# Fitting a minibinder to an actinomycete RNase III inhibitor

The starting design is a 76-residue minibinder, and its target is an RNase III inhibitor from Actinomycetes, possibly a single domain of that protein.

Target: MIEVVLGDITDETVDAIVTAANESLLGGGGVDWAVHQAAGPRLAQAGAAIAPCLPGDAMATPAFDLEPPVKYVIHTVGPVWDGGAYGEADTLASCYRRCLQVADELQVRSIAFPAVATGVYGFPPASAARIAVATIRSTRTTVSLIRLVAFDQATHDLLVEATRTDDLAVEENPHR

Starting design: MREYTKEELERMQNLIKGEMYAKLLEKAKEEKLSQEEFERRKEELFARFDREFEELVEKGRYDEIEKLREEMLEAV

Here is the predicted structure of the unmutated complex.
């Protein structure tokens, strides 16, 4: 089940939250800043020990001060947008797939995603929302609850629109 | 004197930066730094550390890495 919500991902009561990380896993801006603030200083030390995380990949650490209830932080590195000719869409889709694969390995039942790559990384927000929804819906997973957490109303509306667009695609090809 | 692989040195470098980040985050909470102020201080500290760490590695002065680590953590 996919739910689109407006809020702060660090307030989520799920088994794992995803952060939009950089390759060093040391902490960045935007969502990653908020996650590191909430999880405390051990998050960067744990990230540093397992880095690098390449674009399109995902890696997990404990959630530290987010527990309880959050057990894991799943770090994923989105593409830096450079016009769309360098595989950025495929890399972004890979972020969502790898996060779900990692979540399955950890046997988590619920996960929260931010809008990956749409901040300073520059991915066009409407396209990113469509990729997120389509990829999550087409990825086999044992996760039962997936929350797409939008920090602002504009992102929330784009994710809702993406769910409606994908609903129409499923109706035309019900075997997806 | 133990030689290190490139991978071992990169891991060592990143681990020290993780310690620096952790200390800076604690200071940012105490000083109520904005995200922009935190990022600026982080970039300055990391650039200095990367430059000095890489110089020690290039010159094979691995025994001085611990002193550099201590110096950088004090500078945070």
């Amino acid at each position: 089940m996919i739910e689109v919500v407006l809020g702060d991902i660090t307030d989520e009561t799920v088994d794992a939250i995803v952060t939009a990380a950089n390759e060093s896993l040391l902490g960045g801006g935007g969502v990653d800043w908020a996650v590191h603030q909430a999880a405390g200083p051990r998050l960067a030390q744990a990230g540093a020990a397992i880095a690098p995380c390449l674009p399109g990949d995902a890696m997990a650490t404990p959630a530290f001060d987010l527990e309880p209830p959050v057990k894991y932080v799943i770090h994923t590195v989105g593409p830096v947008w450079d016009g769309g000719a360098y595989g950025e869409a495929d890399t972004l889709a890979s972020c969502y797939r790898r996060c779900l694969q990692v979540a399955d390995e950890l046997q988590v039942r619920s996960i929260a995603f931010p809008a990956v790559a749409t901040g300073v990384y520059g991915f066009p927000p409407a396209s990113a929302a469509r990729i997120a929804v389509a990829t999550i819906r087409s990825t086999r997973t044992t996760v039962s609850l997936i929350r797409l957490v939008a920090f602002d109303q504009a992102t929330h509306d784009l994710l809702v629109e993406a769910t409606r667009t994908d609903d129409l695609a499923v109706e035309e090809n019900p075997h997806r | 004197m133990r030689e290190y692989t490139k991978e071992e040195l990169e891991r060592m470098q990143n681990l020290i930066k993780g310690e620096m980040y952790a200390k800076l985050l604690e200071k940012a909470k105490e000083e109520k730094l904005s995200q922009e102020e935190f990022e600026r201080r982080k970039e300055e500290l990391f650039a200095r550390f990367d430059r000095e760490f890489e110089e020690l590695v290039e010159k094979g002065r691995y025994d001085e890495i611990e002193k550099l680590r201590e110096e950088m953590l004090e500078a945070v």

The binder's first helix lies across the target's loop at Ser24 to Gly27 and the helical surface from Trp33 to Ala49. Its second helix touches target Leu26, Gly27 and Trp33.

Every structure and outcome here is a computed prediction, with no binding experiment behind it. Each candidate makes one or two replacements in the working design, the best binder so far, and is compared with it.

## 1. Tyrosine 21 to proline

Binder Tyr21, in the first helix, rests against target Leu26, Gly27, His36 and Ala44. Might the proline variant be expected to bind more poorly?

Prediction: Yes, far poorer binding is expected, and no reliable pose emerges. Losing the broad aromatic ring probably matters, and proline also tends to disrupt helices.

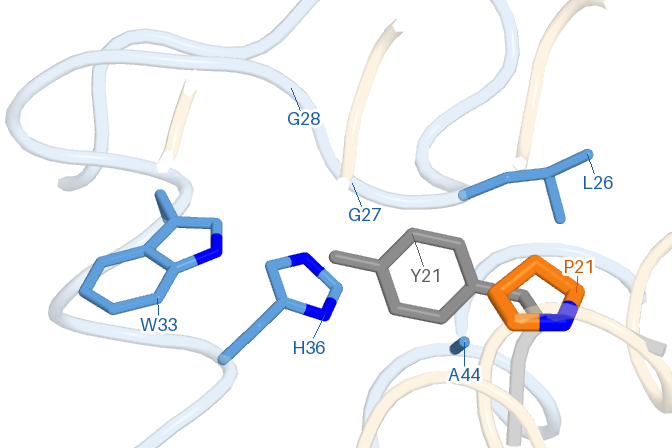
Tyrosine 21 to proline near target Leu26, Gly27, His36 and Ala44, with the old side chain gray, the new one orange and target residues blue. These views use one predicted model apiece and draw its polar contacts as dashes; the description keeps to bonds found in a majority of the models.

## 2. Glutamate 19 to alanine, lysine 42 to serine

Binder Glu19 grazes target Gln45, while Lys42, in the second helix, hydrogen-bonds to the backbone of target Gly27. Should I prioritize this pair?

Prediction: No, deprioritize it; predicted binding falls sharply. The binder cannot be placed with confidence. Both side chains get shorter, but their effects cannot be separated.

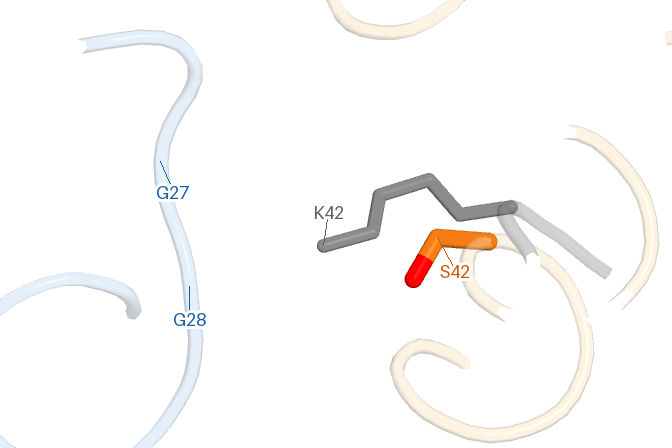
Lysine 42 to serine beside target Gly27 and Gly28.

## 3. Lysine 29 to glutamine

Binder Lys29, late in the first helix, leans on target Gln37 and hydrogen-bonds to its backbone. Is glutamine harmful or helpful?

Prediction: Helpful, apparently, and Gln29 joins the working design. The hydrogen bond survives without the packing. A neutral donor evidently suffices, though the contacts don't explain the gain.

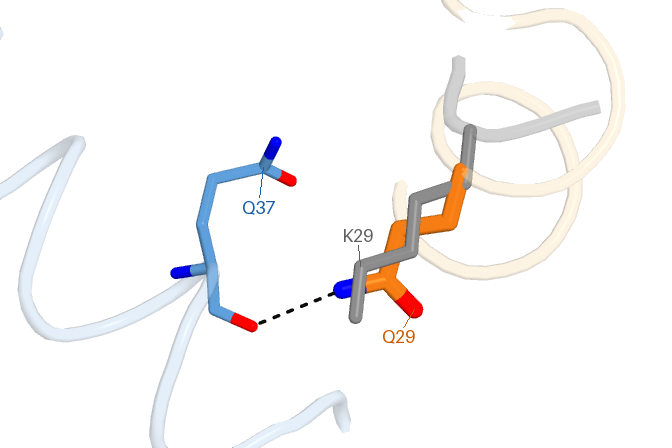
Lysine 29 to glutamine beside target Gln37.

## 4. Lysine 42 to arginine

Binder Lys42 donates a hydrogen bond to the backbone of target Gly27. With arginine, is binding tightened or loosened?

Prediction: Seemingly neither, so lysine stays. Arg42 keeps the positive charge but finds no lasting contact with the target, suggesting that this hydrogen bond is dispensable.

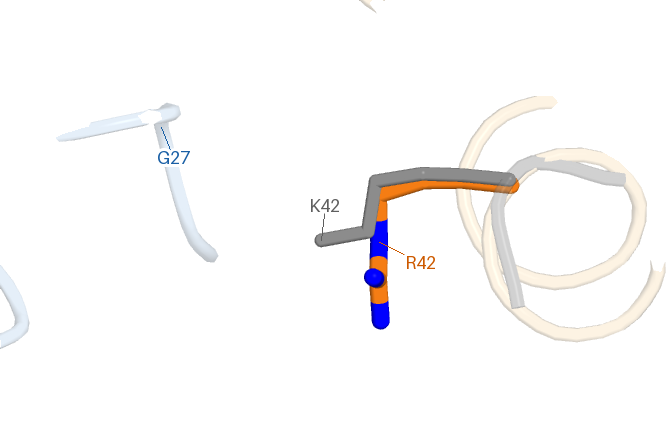
Lysine 42 to arginine near target Gly27.

## 5. Glutamate 19 to aspartate

Binder Glu19, in the first helix, only brushes target Gln45. Is binding lower or higher with aspartate?

Prediction: Higher in the model, and Asp19 is carried forward. It hydrogen-bonds to target Gln45, probably because the shorter side chain positions its carboxylate better. The gain comes despite binder Lys42 losing its bond to target Gly27.

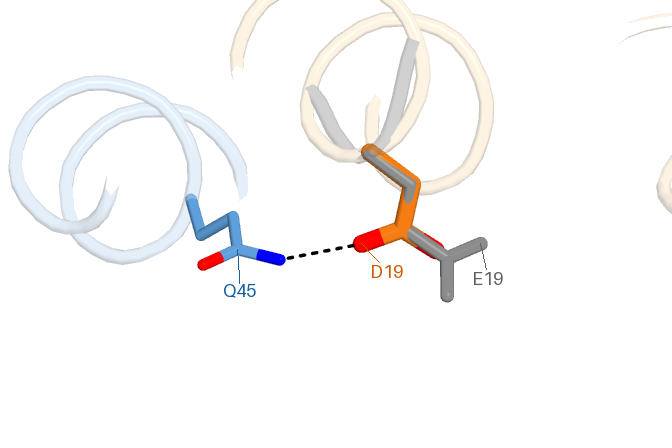
Glutamate 19 to aspartate beside target Gln45.

## 6. Lysine 17 to aspartate, glutamate 26 to leucine

On the first helix, binder Lys17 lies against target Leu26, and binder Glu26 against target Pro41. Might this variant be expected to bind more poorly?

Prediction: Yes, poorer binding is expected. The new leucine still meets target Pro41, but Asp17 hardly reaches target Leu26. Binder Asn14 also lets go of target Ser24 and Leu26, and binder Leu15 of target Ala48. Aspartate may be too short to cover a leucine, though either replacement could be responsible.

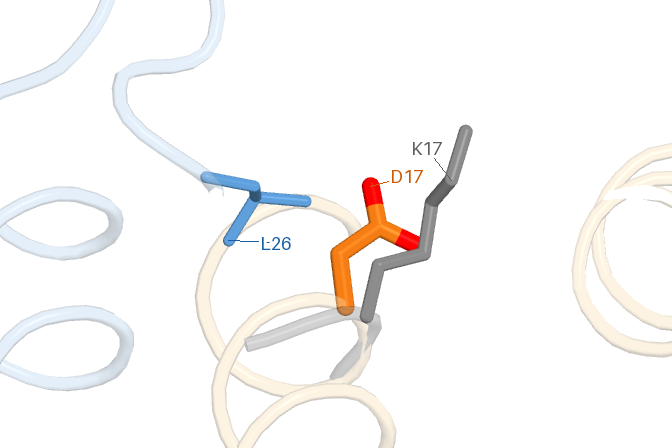
Lysine 17 to aspartate near target Leu26.

## 7. Glutamate 10 to tyrosine, leucine 15 to valine

Early in the first helix, binder Glu10 has no consistent partner, while Leu15 sits against target Ala48 and Ala49. Should I prioritize this pair?

Prediction: Yes, prioritize it; predicted binding rises, and both enter the working design. Tyr10 covers target Ala51 and Pro52, and Val15 keeps target Ala49. Binder Asn14 now packs against target Ala48 and hydrogen-bonds to its backbone, while binder Lys42 regains its bond to target Gly27. The ring plausibly adds nonpolar contact as valine makes room, but neither is tested alone.

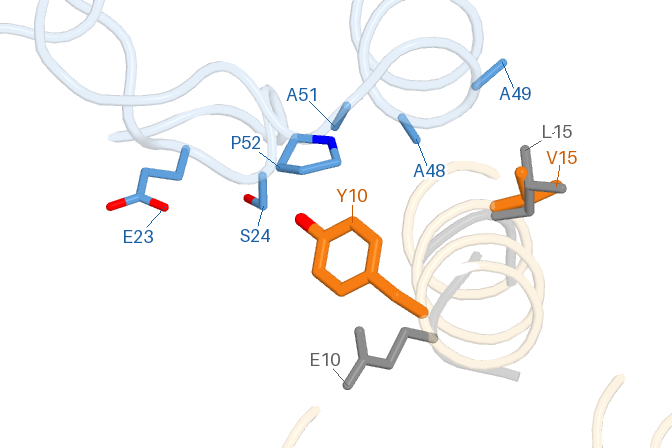
Glutamate 10 to tyrosine and leucine 15 to valine near target Ala48, Ala49, Ala51 and Pro52.

## 8. Glutamate 39 to methionine

Binder Glu39, in the second helix, makes no persistent contact with the target. Is methionine harmful or helpful?

Prediction: Neither, apparently, and it is not adopted. Met39 reaches target Gly28, and binder Leu25 picks up target Trp33, but these additions seem too minor to matter.

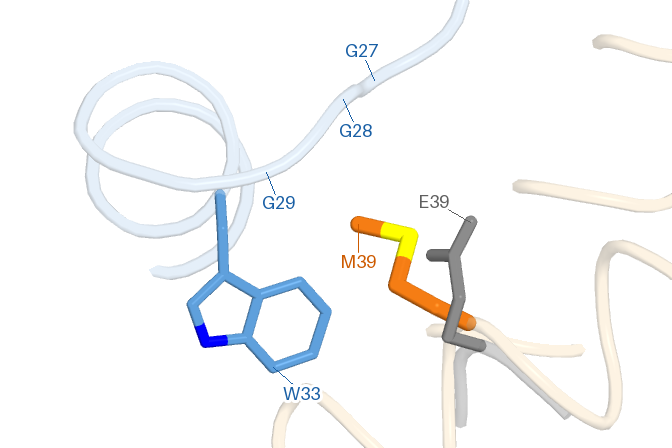
Glutamate 39 to methionine near target Gly27, Gly28, Gly29 and Trp33.

## 9. Arginine 11 to lysine, glutamine 35 to glutamate

Binder Arg11, in the first helix, has no regular partner, and Gln35, in the second, rests on target Trp33. With these replacements, is binding tightened or loosened?

Prediction: Seemingly neither, so the working design stands. Lys11 hydrogen-bonds to the backbone of target Ala49 and Ala51. Glu35 bonds to the backbone of target Gly30 and stays on Trp33. Such bonds may only repay the cost of pulling charged groups out of water.

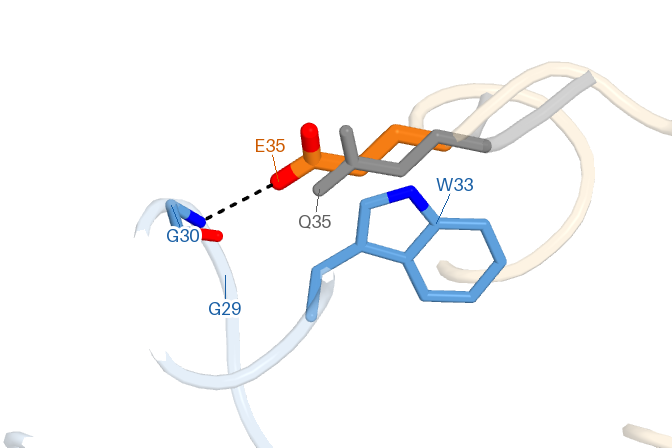
Glutamine 35 to glutamate near target Gly29, Gly30 and Trp33.

## 10. Phenylalanine 38 to leucine

Binder Phe38, in the second helix, sits against target Trp33. Is binding lower or higher with leucine?

Prediction: Much lower in the model, with no trustworthy pose. Leucine is hydrophobic too, so the tryptophan probably needs the size or flat face of an aromatic partner.

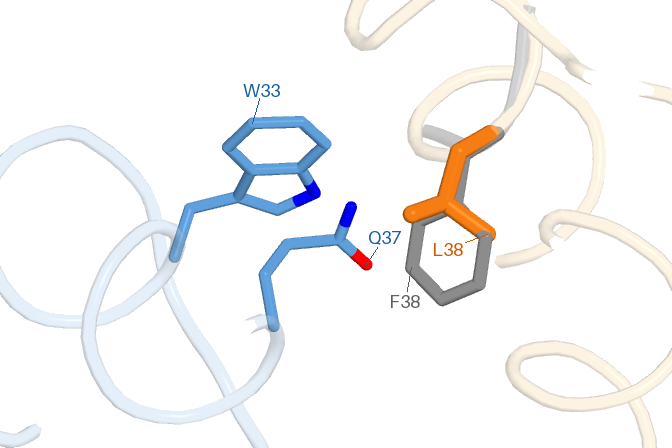
Phenylalanine 38 to leucine near target Trp33 and Gln37, with the variant overlaid on the earlier pose.

## 11. Leucine 25 to isoleucine

In the working design, binder Leu25 on the first helix covers target Gly40 and Pro41. Might the isoleucine variant be expected to bind more poorly?

Prediction: Yes, poorer binding is expected. Ile25 keeps target Pro41 but trades Gly40 for His36. Branching right next to the backbone may fit this spot less well, and it is less favorable in helices.

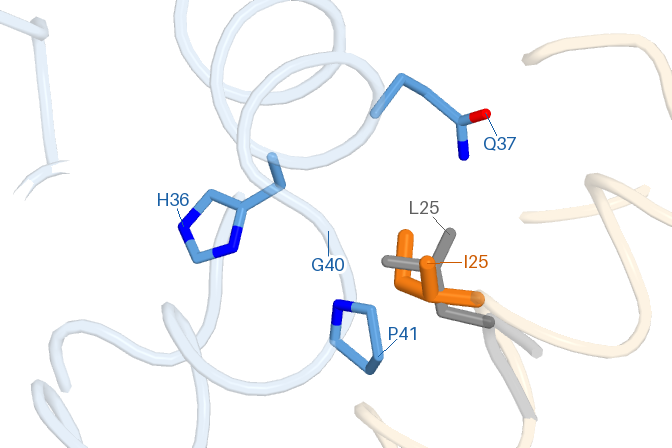
Leucine 25 to isoleucine near target His36, Gln37, Gly40 and Pro41.

## 12. Asparagine 14 to tyrosine

Binder Asn14, in the first helix, hydrogen-bonds to the backbone of target Ser24 and Ala48 and nestles against Ala48. Should I prioritize tyrosine?

Prediction: No, deprioritize it; predicted binding falls steeply. Tyr14 lies on target Ala51 and Pro52, and binder Tyr10 loses Ala51. Binder Arg11 gains a bond to the target's Ala48 backbone, but this apparently cannot replace the asparagine's bridge between loop and helix.

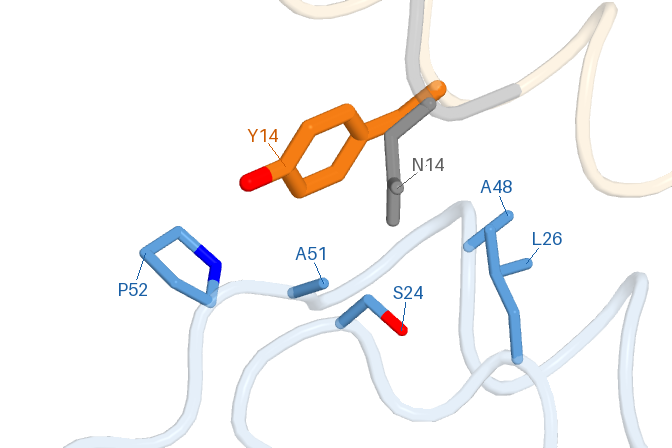
Asparagine 14 to tyrosine near target Ser24, Ala48, Ala51 and Pro52.

## 13. Leucine 33 to tryptophan, glutamate 44 to alanine

Binder Leu33 lies in a loop and Glu44 in the second helix, and neither reliably touches the target. Is the pair harmful or helpful?

Prediction: Neither, apparently, and both are set aside. Binder Leu25 gains contact with target Trp33, but the new side chains remain off the interface, which likely explains the indifference.

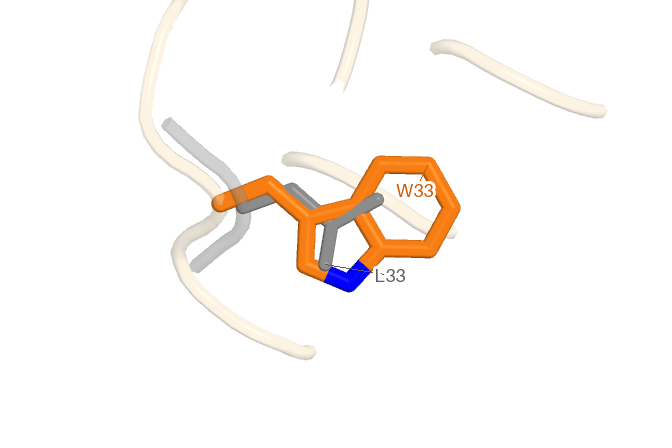
Leucine 33 to tryptophan, with no target residue close enough to draw.

## 14. Asparagine 14 to phenylalanine

Binder Asn14 links the backbone of target Ser24 and Ala48 through its amide. With phenylalanine, is binding tightened or loosened?

Prediction: Greatly loosened, by the look of the model. Phe14 touches target Ser24 and Ala51, but its ring cannot replace the amide's hydrogen bonds, the likely problem. Binder Tyr10 again loses target Ala51. New contacts from binder Arg11 to target Ala48 and binder Leu25 to target His36 do not compensate.

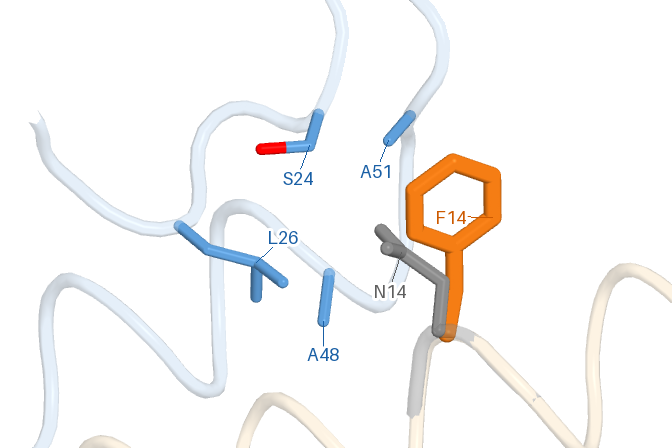
Asparagine 14 to phenylalanine near target Ser24, Leu26, Ala48 and Ala51.

## 15. Tyrosine 21 to glutamate

Binder Tyr21 now contacts target Gly27, His36 and Ala44. Is binding lower or higher with glutamate?

Prediction: Far lower in the model, and the binder sits differently. Glu21 hydrogen-bonds to target Asn22 and the backbone of Gly29. Glutamate suits helices, so this result and the proline one together point to the missing ring.

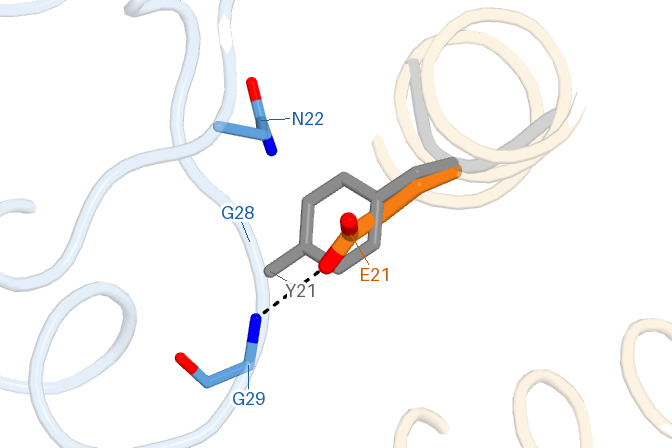
Tyrosine 21 to glutamate near target Asn22, Gly28 and Gly29, with the old binder overlaid on the new pose.

## 16. Glycine 18 to lysine

Binder Gly18, in the first helix, lightly touches target Leu26, Ala44, Gln45 and Ala48. Might the lysine variant be expected to bind more poorly?

Prediction: Yes, much poorer binding is expected, and no dependable pose is found. The helix passes close to the target here, probably leaving no room for a long, charged side chain.

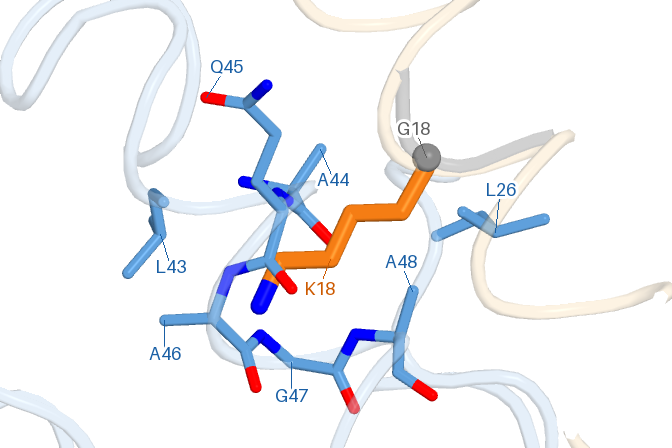
Glycine 18 to lysine near target Leu26, Ala44, Gln45 and Ala48, with the variant overlaid on the earlier pose.

## 17. Leucine 25 to tyrosine

Binder Leu25 lies over target Gly40 and Pro41. Should I prioritize tyrosine?

Prediction: No particular reason to; predicted binding is about the same, and leucine stays. Tyr25 keeps those partners and adds packing and a backbone hydrogen bond with target Gln37, while binder Arg11 meets target Ala49. However, binder Tyr21 loses target Gly27, and binder Ala22 and Glu26 lose target Pro41. Gains and losses seem to cancel.

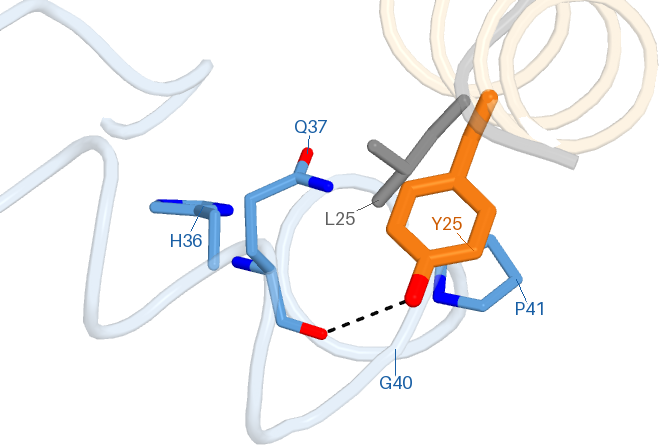
Leucine 25 to tyrosine near target His36, Gln37, Gly40 and Pro41.

## 18. Asparagine 14 to valine, glutamine 35 to valine

Binder Asn14 bonds to the backbone of target Ser24 and Ala48, and binder Gln35 rests on target Trp33. Is this pair harmful or helpful?

Prediction: Very harmful, apparently. Val14 still touches target Ala48, Val35 still touches target Trp33, and binder Arg11 bonds to the target's Ala48 backbone. The asparagine's hydrogen bonds are gone, as with the aromatic replacements, making them the likely cause, although Val35 may contribute.

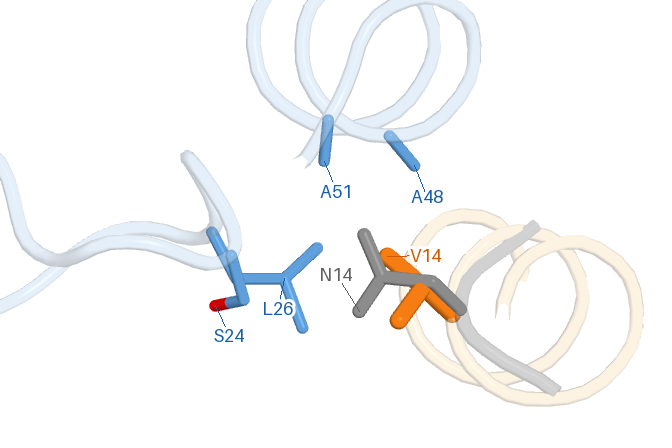
Asparagine 14 to valine near target Ser24, Leu26, Ala48 and Ala51.

## What this target wants

The best design combines glutamate 10 to tyrosine, leucine 15 to valine, glutamate 19 to aspartate and lysine 29 to glutamine. It is predicted to bind far better than the start, with a confidently modelled interface.

Final design: MREYTKEELYRMQNVIKGDMYAKLLEKAQEEKLSQEEFERRKEELFARFDREFEELVEKGRYDEIEKLREEMLEAV

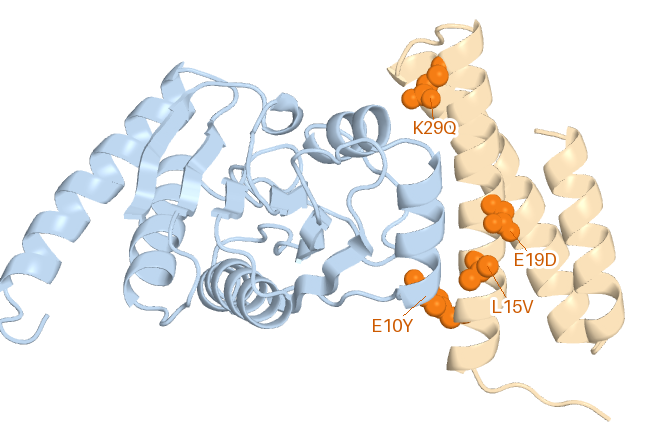
The final complex, with the target pale blue, the binder pale orange and side chains that differ from the start as orange spheres.

The predictions favor keeping the binder's apparent anchors: Asn14 bonding to the backbone of target Ser24 and Ala48, Gly18 where the helix comes close, and the aromatic rings of Tyr21 against target His36 and Ala44 and Phe38 against target Trp33.

Around these, they favor a short acid at binder position 19 for target Gln45, a neutral amide at 29 for target Gln37, and Tyr10 with Val15 along target Ala49 to Pro52. Over target Gly40 and Pro41, position 25 accepts leucine or tyrosine better than isoleucine.

They disfavor aromatic or nonpolar replacements at binder position 14, a long side chain at 18, and removal of either anchoring ring. The pairs Ala19 with Ser42 and Asp17 with Leu26 also look best avoided. Extra contacts from binder positions 11, 35 and 39 bring no predicted gain in the candidates tried.